The target is a BrnT family toxin from Alphaproteobacteria: MIFEWDANKAQINLEKHGVSFELATLIFEDIDRITVKDTRHDYGEERNIILGQVVGRVLVVVTTERDTTQTIRIISARKANKREGRRYDDR

The starting binder is an antibody Fv: VH: QVQLVQSGAEVKKPGASVKVSCKASGYISTHVAFQWVRQAPGQGLEWMGEIFFDSRRVEYTENFKDRVTMTRDTSTSTVYMELSSLRSEDTAVYYCARSELFSPYGDNMEVWGQGTLVTVSS VL: DIQMTQSPSSLSASVGDRVTITCGASENIDNNLNWYQQKPGKAPKLLIYGASNLKDGVPSRFSGSGSGTDFTLTISSLQPEDFATYYCQNNDNVPITFGQGTKVEIK

Predicted complex (target, then binder):
């Protein structure tokens, strides 16, 4: 897997949510992660919303897939709230 | 643009049931939850529960779990809330609301229906 | 269940006033706190999500702050259209709970 992101958006996300995009990439190591496709397109771009465990915490990571085989763009990352964490735990 | 249109006002007697509909129109994702929130006259907001549109899974508050049933019809993009064994204190405006599941901004009730007045006359 | 307690229950203010409404949660909800505005006969309208983020289209005179258990909604310069009831909402866990509301009235 190849990860990419806008560096300015990564910094804003870290300040706002306390989650680095580097840390967010580890969500793909969670074999039990939940992936939800968001088929709504404002700009011709589909998003994946991923709920998964990273270093003992449940995160919500939003990504897009690009045209090449393994490039994943990270758009945002945050901690899950308790009800989102429960949905992950009840998987 | 998603809009939620609810069924019209109802007048019921104690002991009856009411079924309120909430139809979503416009663009809709399947990864949504619909919430029901009521407001008695002059009172605050009371969350009754939610239904997940894709799975049909429901969550009810303890206060309503024995009297409320939430259902959905994917073919018409409509959710329903049925409240049984009505009492005068169930007189309220019943709102439906919609949230995107796992939004990057959180699961927020961003879109609300216009409300449905249910009057339970003693 | 997470109890949400707003203060004050009501207030009277003049156009141009700075208005502050507080909301306390009975347990830590991190930043999972939303604010709503409701006018008579209308559905609630989401103003602020995640404690401090303005929803698109909400005027910049509205701001939110706080985390954990203590949260604040501020209207920096009250306008005529801001006379309404304001609710905070636990967005962390079910059951979803609201504060009792704060009615902002014209003086």
């Amino acid at each position: 897997m190849i990860f990419e992101w806008d560096a300015n958006k990564a910094q804003i996300n870290l300040e706002k949510h306390g989650v680095s995009f580097e840390l967010a990439t580890l969500i793909f190591e969670d074999i039990d992660r939940i992936t939800v496709k968001d088929t709504r397109h404002d700009y011709g771009e589909e998003r994946n919303i991923i709920l998964g465990q990273v270093v003992g915490r449940v995160l919500v990571v939003v990504t897009t897939e690009r045209d090449t085989t393994q490039t994943i763009r990270i758009i945002s990352a945050r901690k899950a709230n308790k009800r989102e964490g429960r949905r992950y735990d009840d998987r | 643009q998603v809009q939620l249109v609810q069924s019209g006002a109802e007048v019921k007697k104690p002991g009856a049931s009411v079924k309120v509909s909430c139809k979503a129109s416009g663009y809709i994702s399947t990864h949504v939850a619909f919430q029901w929130v009521r407001q008695a006259p002059g009172q605050g907001l009371e969350w009754m529960g939610e239904i997940f549109f894709d799975s049909r899974r429901v969550e009810y508050t303890e206060n309503f779990k024995d009297r409320v049933t939430m259902t959905r019809d994917t073919s018409t993009s409509t959710v329903y809330m049925e409240l049984s064994s009505l009492r005068s204190e169930d007189t309220a405006v019943y709102y439906c609301a919609r949230s995107e599941l796992f939004s990057p901004y959180g699961d927020n009730m961003e879109v609300w229906g216009q409300g449905t007045l249910v009057t339970v006359s003693s | 269940d997470i109890q949400m307690t707003q203060s004050p229950s009501s207030l009277s203010a003049s156009v141009g006033d700075r208005v502050t409404i507080t909301c306390g949660a009975s347990e830590n909800i991190d930043n999972n706190l939303n604010w709503y505005q409701q006018k008579p006969g209308k559905a609630p309208k989401l103003l602020i999500y995640g404690a401090s983020n303005l929803k698109d289209g909400v005027p910049s005179r509205f701001s939110g702050s706080g985390s954990g258990t203590d949260f604040t909604l501020t209207i920096s310069s009250l306008q005529p259209e801001d006379f309404a009831t304001y609710y905070c909402q636990n967005n962390d866990n079910v059951p979803i709970t609201f504060g009792q509301g704060t009615k902002v009235e014209i003086k």

Heavy- and light-chain residues carry the prefixes H: and L:, target residues carry none, and numbering runs sequentially along each chain. All structures and outcomes here come from a model judging predicted interfaces, not from measurement.

The site combines hydrophobic strand residues (I34, V36, I49, L51, V62) with a basic stretch running from R78 into a helix bearing K82, R83, R86 and R87. At the start, CDR-H3 spans both regions and CDR-L3 lies against the helix. Each round alters the best design so far, called the parent sequence.

Round 1 makes H:G106D in CDR-H3 and scores level with the parent sequence. Glycine only grazes R78, and aspartate grazes R78 and N81. An acid near arginine looks attractive, but this one forms no salt bridge, so the glycine stays.

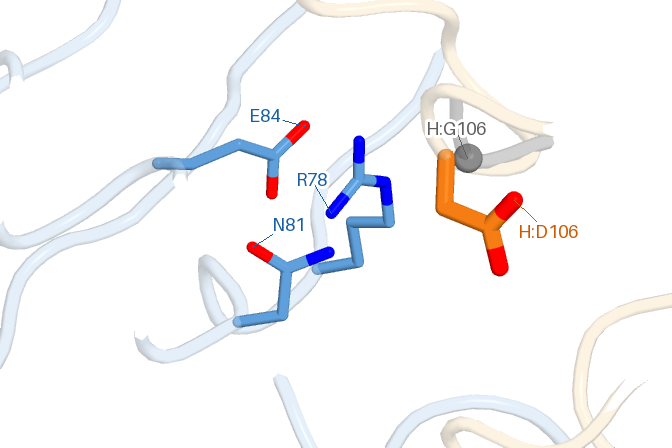
H:G106D is shown near R78, N81 and E84, with the old side chain gray, the new one orange and target residues blue. In every panel, a dashed line is a polar contact in that particular model; only those that persist from model to model count as bonds in the text.

Round 2 pairs L:N53K with L:D92L, giving a far poorer predicted binder. In the parent sequence, L:D92 in CDR-L3 forms a salt bridge with K82 and backbone hydrogen bonds with K82 and R83, while L:N53 in CDR-L2 brushes K16. The variant cannot be placed reliably on the target. Removing an acid and adding a base may both suit these lysines badly, but that is an inference.

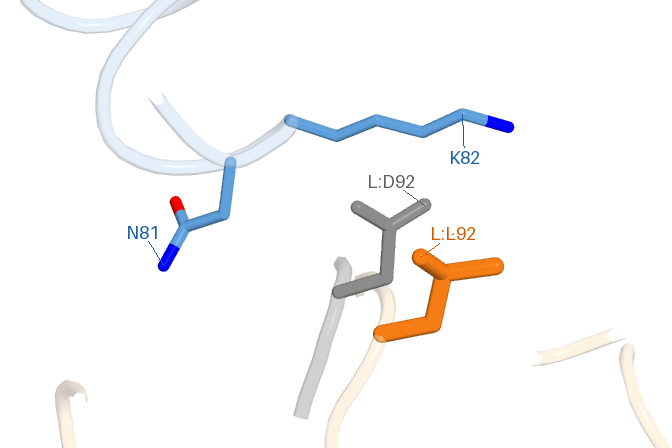
L:D92L is shown with target residues N81 and K82.

In round 3, H:L101R and L:D92S together are expected to make little difference. In CDR-H3, arginine turns a glancing contact with R87 into packing and a backbone hydrogen bond. Serine keeps the backbone pairing with K82 and R83 but loses the salt bridge. L:E27 now pairs with K82, which may compensate.

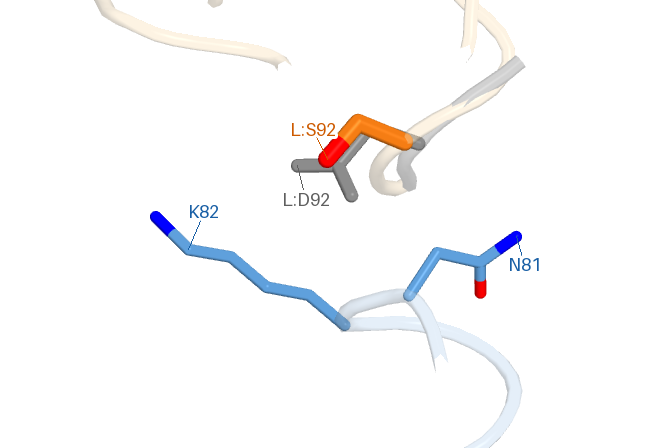
L:D92S appears beside the target's N81 and K82.

Round 4 tries H:N108G and L:D92Y, and the score is about the same. Neither residue at H:108, in CDR-H3, holds a contact with the target. Tyrosine preserves the backbone pairing and lies against N81 and K82, so its packing may offset the lost salt bridge.

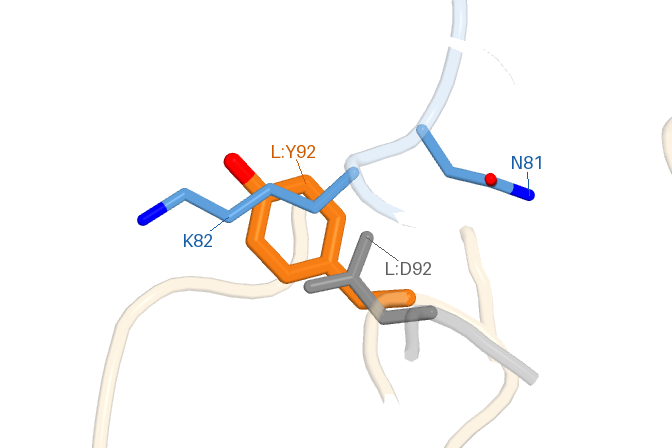
L:D92Y is drawn with N81 and K82.

Round 5 combines H:Y27G with H:F52W and yields a comparable predicted binder. Glycine in CDR-H1 gives up the tyrosine's packing and hydrogen bond at R40. In CDR-H2, tryptophan rests on R87 as phenylalanine does, and the larger ring finds no new partner.

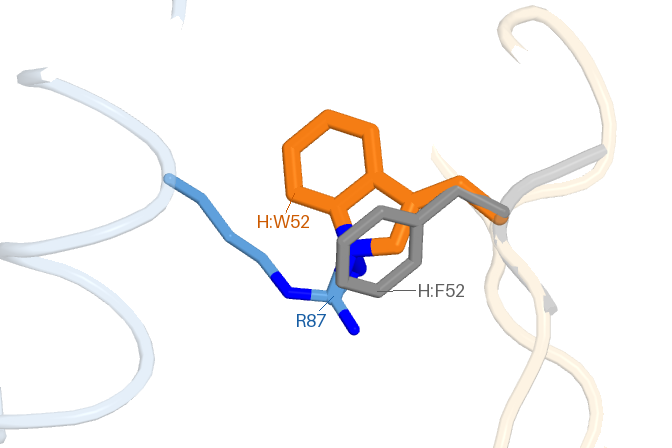
H:F52W is shown by R87, with the old binder laid onto the new pose.

Round 6 brings H:H31D and H:F102N, which score on a par with the parent sequence. H:H31 in CDR-H1 contacts V36 and the K37 backbone, whereas aspartate has no lasting partner. H:F102 in CDR-H3 packs against I49, L51, E84 and R87, whereas asparagine only skims that area. The contacts do not explain why these losses cost so little.

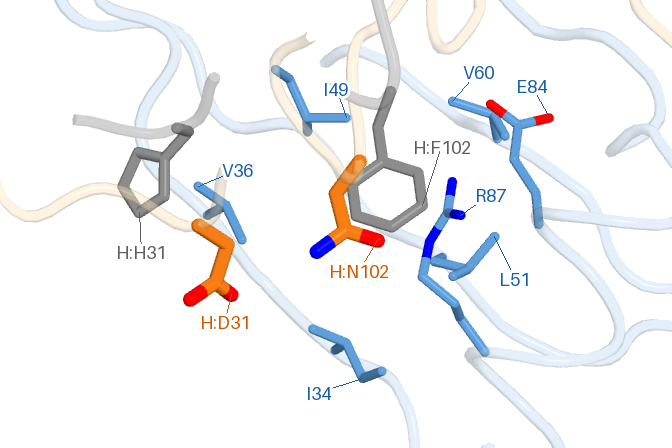
H:F102N and H:H31D are shown with target residues including V36, I49, L51 and R87.

For round 7, H:G106Y and L:V94W are expected neither to help nor to hurt. Despite its size, tyrosine makes only light contact with R78 and E84. Tryptophan in CDR-L3 settles against R83 and R86, which valine scarcely reaches, but the added contact brings the pair no net gain.

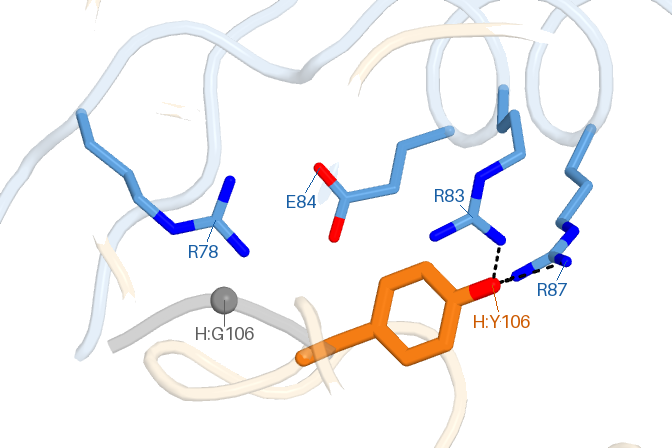
H:G106Y appears with R78, R83, E84 and R87.

Round 8, with H:L101M and L:D92G, scores below the parent sequence. Methionine, like leucine, only brushes R87. Glycine retains the backbone pairing but offers K82 neither charge nor packing, and it may loosen the loop. That makes L:D92G the likelier cause, though the changes are not separated.

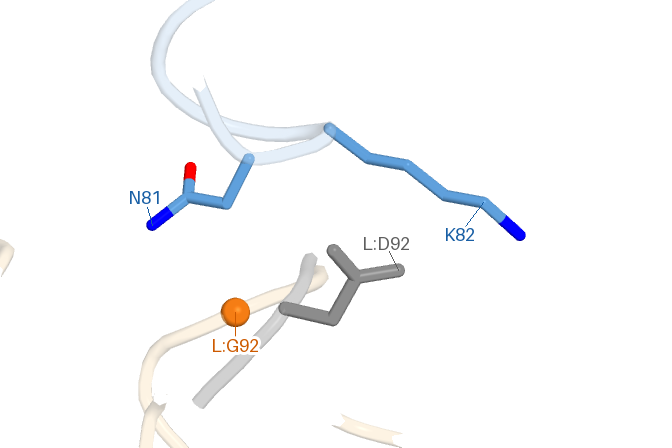
L:D92G is shown next to N81 and K82.

Round 9 introduces H:Y27Q and L:N28Q, leaving the score essentially unchanged. The heavy-chain glutamine loses the tyrosine's hold on R40, while the one in CDR-L1 turns a faint contact with K82 into a backbone hydrogen bond. Together with round 5, this suggests that H:Y27 is dispensable. The parent sequence is still the starting design.

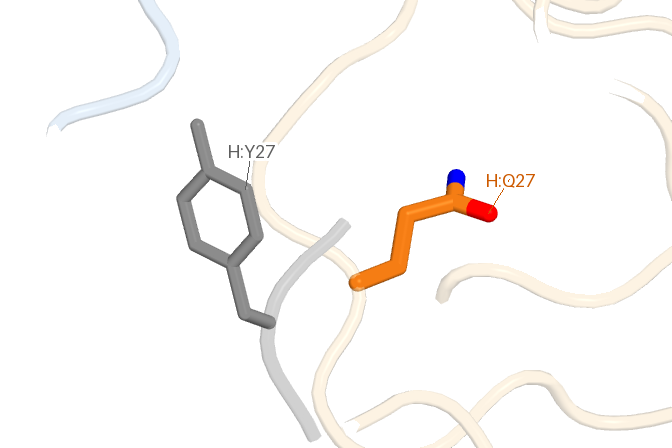
H:Y27Q is shown with the old binder laid onto the new pose and no target residue near enough to draw.

Round 10 makes H:D107E and L:Y49Q, producing a better predicted binder. H:D107 in CDR-H3 forms a salt bridge with R87 but sits near the like-charged E84. Glutamate, one methylene longer, pairs with both R83 and R87, packs against R83 and no longer crowds E84. H:E50 also gains a salt bridge to R83, as it does in several rounds without benefit. Framework position L:49 has no stable target contact either way, so the glutamate is the more plausible cause, although it is not tested alone. Both changes enter the parent sequence.

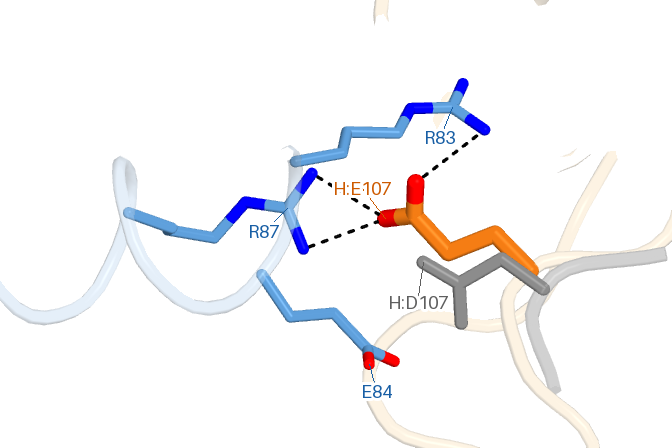
H:D107E is drawn with R83, E84 and R87.

In round 11, H:F102L with L:D92L is expected to hurt. H:F102, which in this parent sequence lies on V36, L51 and R87, gives way to a leucine touching I34, V36, I49 and L51, a reasonable hydrophobic match. The light-chain leucine loses the salt bridge, packing and hydrogen bonds at K82, keeping only the backbone bond to R83. That loss may drive the result, and neither change is kept.

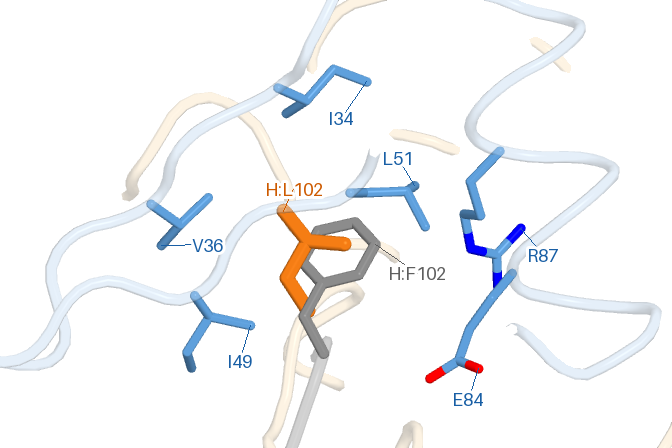
H:F102L is shown with I34, V36, I49, L51, E84 and R87.

Round 12 tests H:F102I alone, and it scores above the parent sequence. Isoleucine packs against I34, V36 and I49, while neighbouring H:L101 takes over the contact with R87. Farther away, L:S52 gains a hydrogen bond to K16. The gain belongs to this single change, perhaps because a compact, branched side chain fits the strand surface better than a flat ring. H:F102I is carried forward.

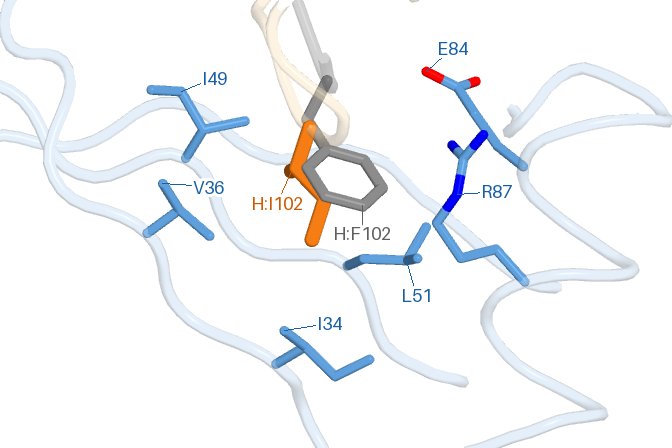
H:F102I appears among I34, V36, I49, L51, E84 and R87.

Round 13 changes adjacent CDR-L3 residues, L:N91H and L:D92W, and roughly ties with the parent sequence. Histidine keeps the backbone hydrogen bond to N81. Tryptophan behaves like the earlier tyrosine, preserving the backbone pairing and trading the salt bridge for packing on N81 and K82. Elsewhere, R87 swaps H:E107 for H:D54 as its salt-bridge partner.

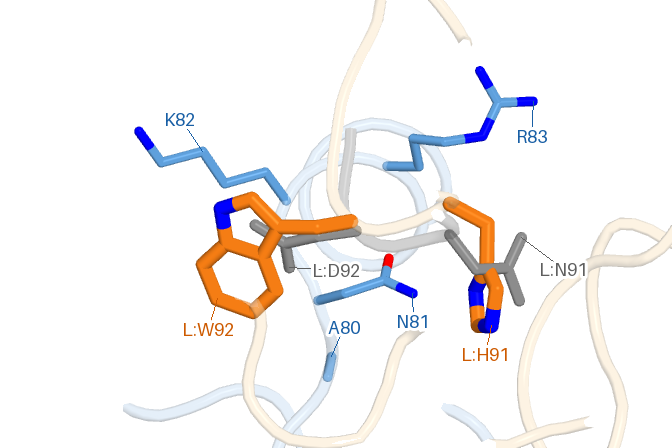
L:D92W and L:N91H are shown with A80, N81, K82 and R83.

Round 14 puts H:G106W and H:E107W into CDR-H3 and scores far below the parent sequence. H:W106 presses on L51 and E84, where glycine makes little contact of any kind. H:W107 still lies against R83 but cannot form the salt bridges to R83 and R87. H:I102 also loses I34 and V36, and H:P104 loses I49, suggesting that added bulk unseats the loop on top of the lost charge.

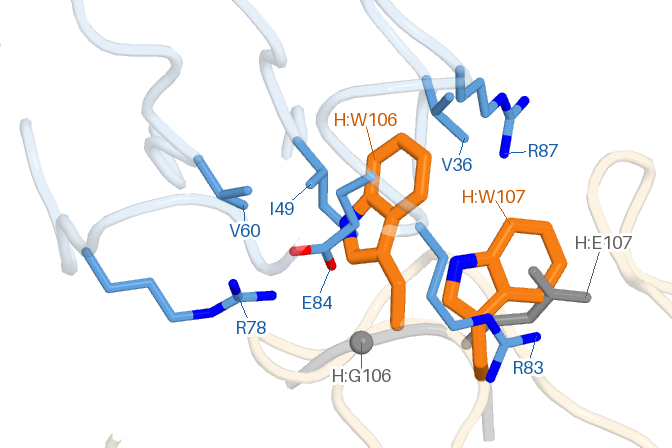
H:G106W and H:E107W are drawn with target residues including I49, R78, R83, E84 and R87.

With L:N53W and L:N93W, round 15 gives a poorer predicted binder. L:N53 hydrogen-bonds to K16, and L:N93 in CDR-L3 to R86. The tryptophans replace these bonds with packing, on K16 and on K82, R83 and R86 respectively. The L:S52 bond to K16 and a salt bridge from L:D30 to K79 also disappear. The extra surface apparently does not repay the lost polar contacts.

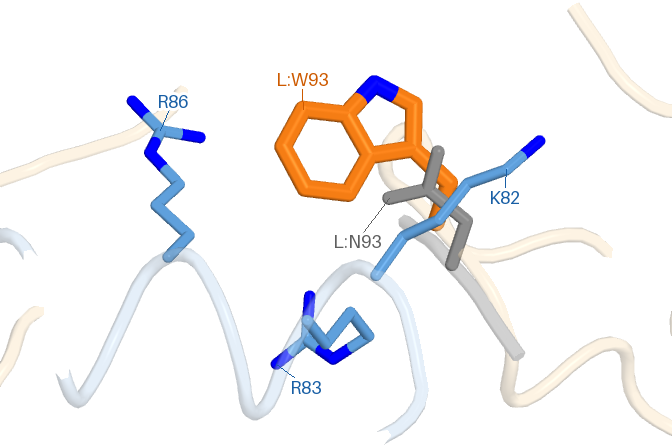
L:N93W is shown beside K82, R83 and R86.

Round 16 combines H:E107R and L:S52A, a pair expected to hurt. Arginine still touches R83, but it replaces the salt bridges to R83 and R87 with a positive charge beside R83. Alanine in CDR-L2 removes the hydrogen bond to K16. Either could contribute, though charge repulsion fits the pattern at H:107 in rounds 10 and 14.

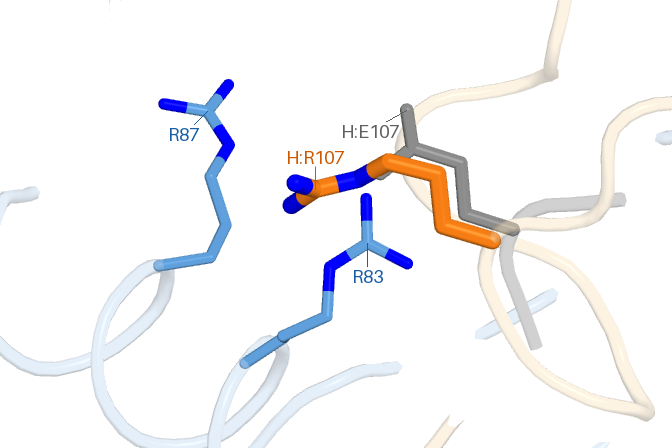
H:E107R appears with R83 and R87.

Round 17 makes H:S103T and L:N91S, and the design scores above the parent sequence. Both positions keep their backbone hydrogen bonds, to R78 and N81 respectively, so their own contacts do not explain the gain. Around them, R87 picks up hydrogen bonds from H:T30 and H:H31 and a salt bridge from H:D54. Meanwhile H:E107 loses its R87 salt bridge and R83 packing, and H:E110 its salt bridge to R40. The loops may be settling differently, with neither change identifiable as the cause. Both are carried forward.

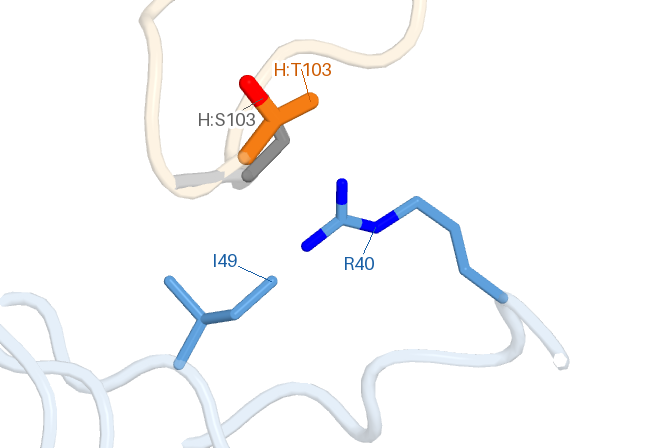
H:S103T is shown with R40 and I49.

Round 18 tries L:I96L in CDR-L3 and gives an equivalent predicted binder. Leucine packs against R83, which isoleucine only grazes in this parent sequence, and L:D92 regains packing on K82. These additions bring no clear benefit, so the change is not kept.

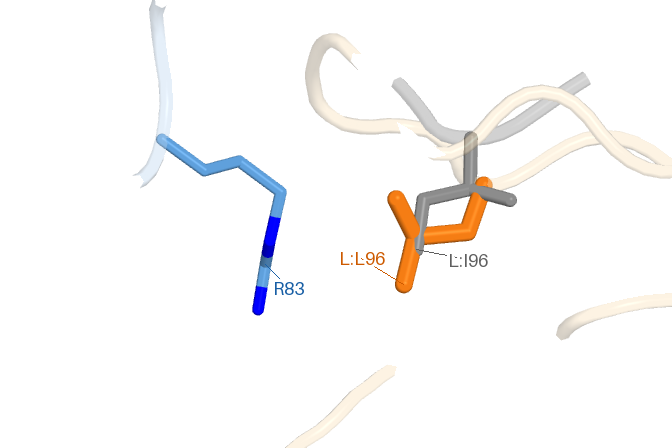
L:I96L is drawn next to R83.

The best design is the one from round 17, which carries H:F102I, H:S103T, H:D107E, L:Y49Q and L:N91S and scores far above the start: VH: QVQLVQSGAEVKKPGASVKVSCKASGYISTHVAFQWVRQAPGQGLEWMGEIFFDSRRVEYTENFKDRVTMTRDTSTSTVYMELSSLRSEDTAVYYCARSELITPYGENMEVWGQGTLVTVSS VL: DIQMTQSPSSLSASVGDRVTITCGASENIDNNLNWYQQKPGKAPKLLIQGASNLKDGVPSRFSGSGSGTDFTLTISSLQPEDFATYYCQNSDNVPITFGQGTKVEIK

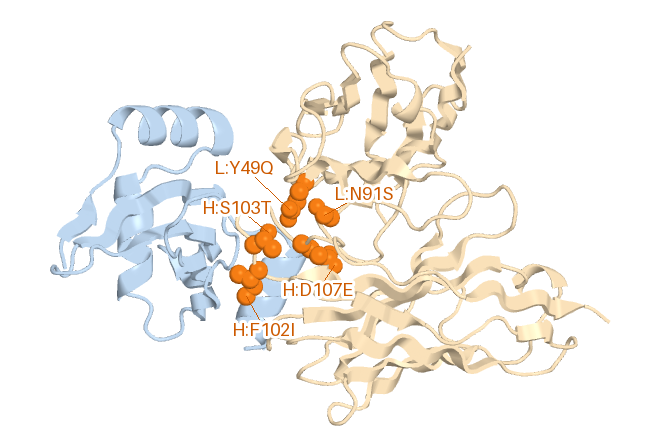
The whole final complex shows the target in pale blue, the binder in pale orange and the side chains that differ from the start as orange spheres.

Against this target, the predictions favor compact hydrophobic side chains on the strands and acidic or polar partners along the basic stretch. Isoleucine is the best residue tried at H:102, covering V36, I49 and L51 in the final design, with H:H31 on I34 and V36 and H:P104 on I49 and V62. Glutamate at H:107 joins H:E50 in pairing with R83, while H:D54 meets R87, L:D30 meets K79, L:D92 meets K82 and L:N93 hydrogen-bonds to R86.

Backbone hydrogen bonds tie H:103 and H:104 to R78 and L:91 to N81, with threonine at H:103 and serine at L:91 favored as a pair. At L:92, no replacement design beats the aspartate: those with serine, tyrosine or tryptophan hold level, while those with leucine or glycine fall behind, always alongside another change. The predictions also argue against a positive charge at H:107, paired bulky rings at H:106 and H:107, and trading the light chain's hydrogen bonds to K16 and R86 for aromatic packing.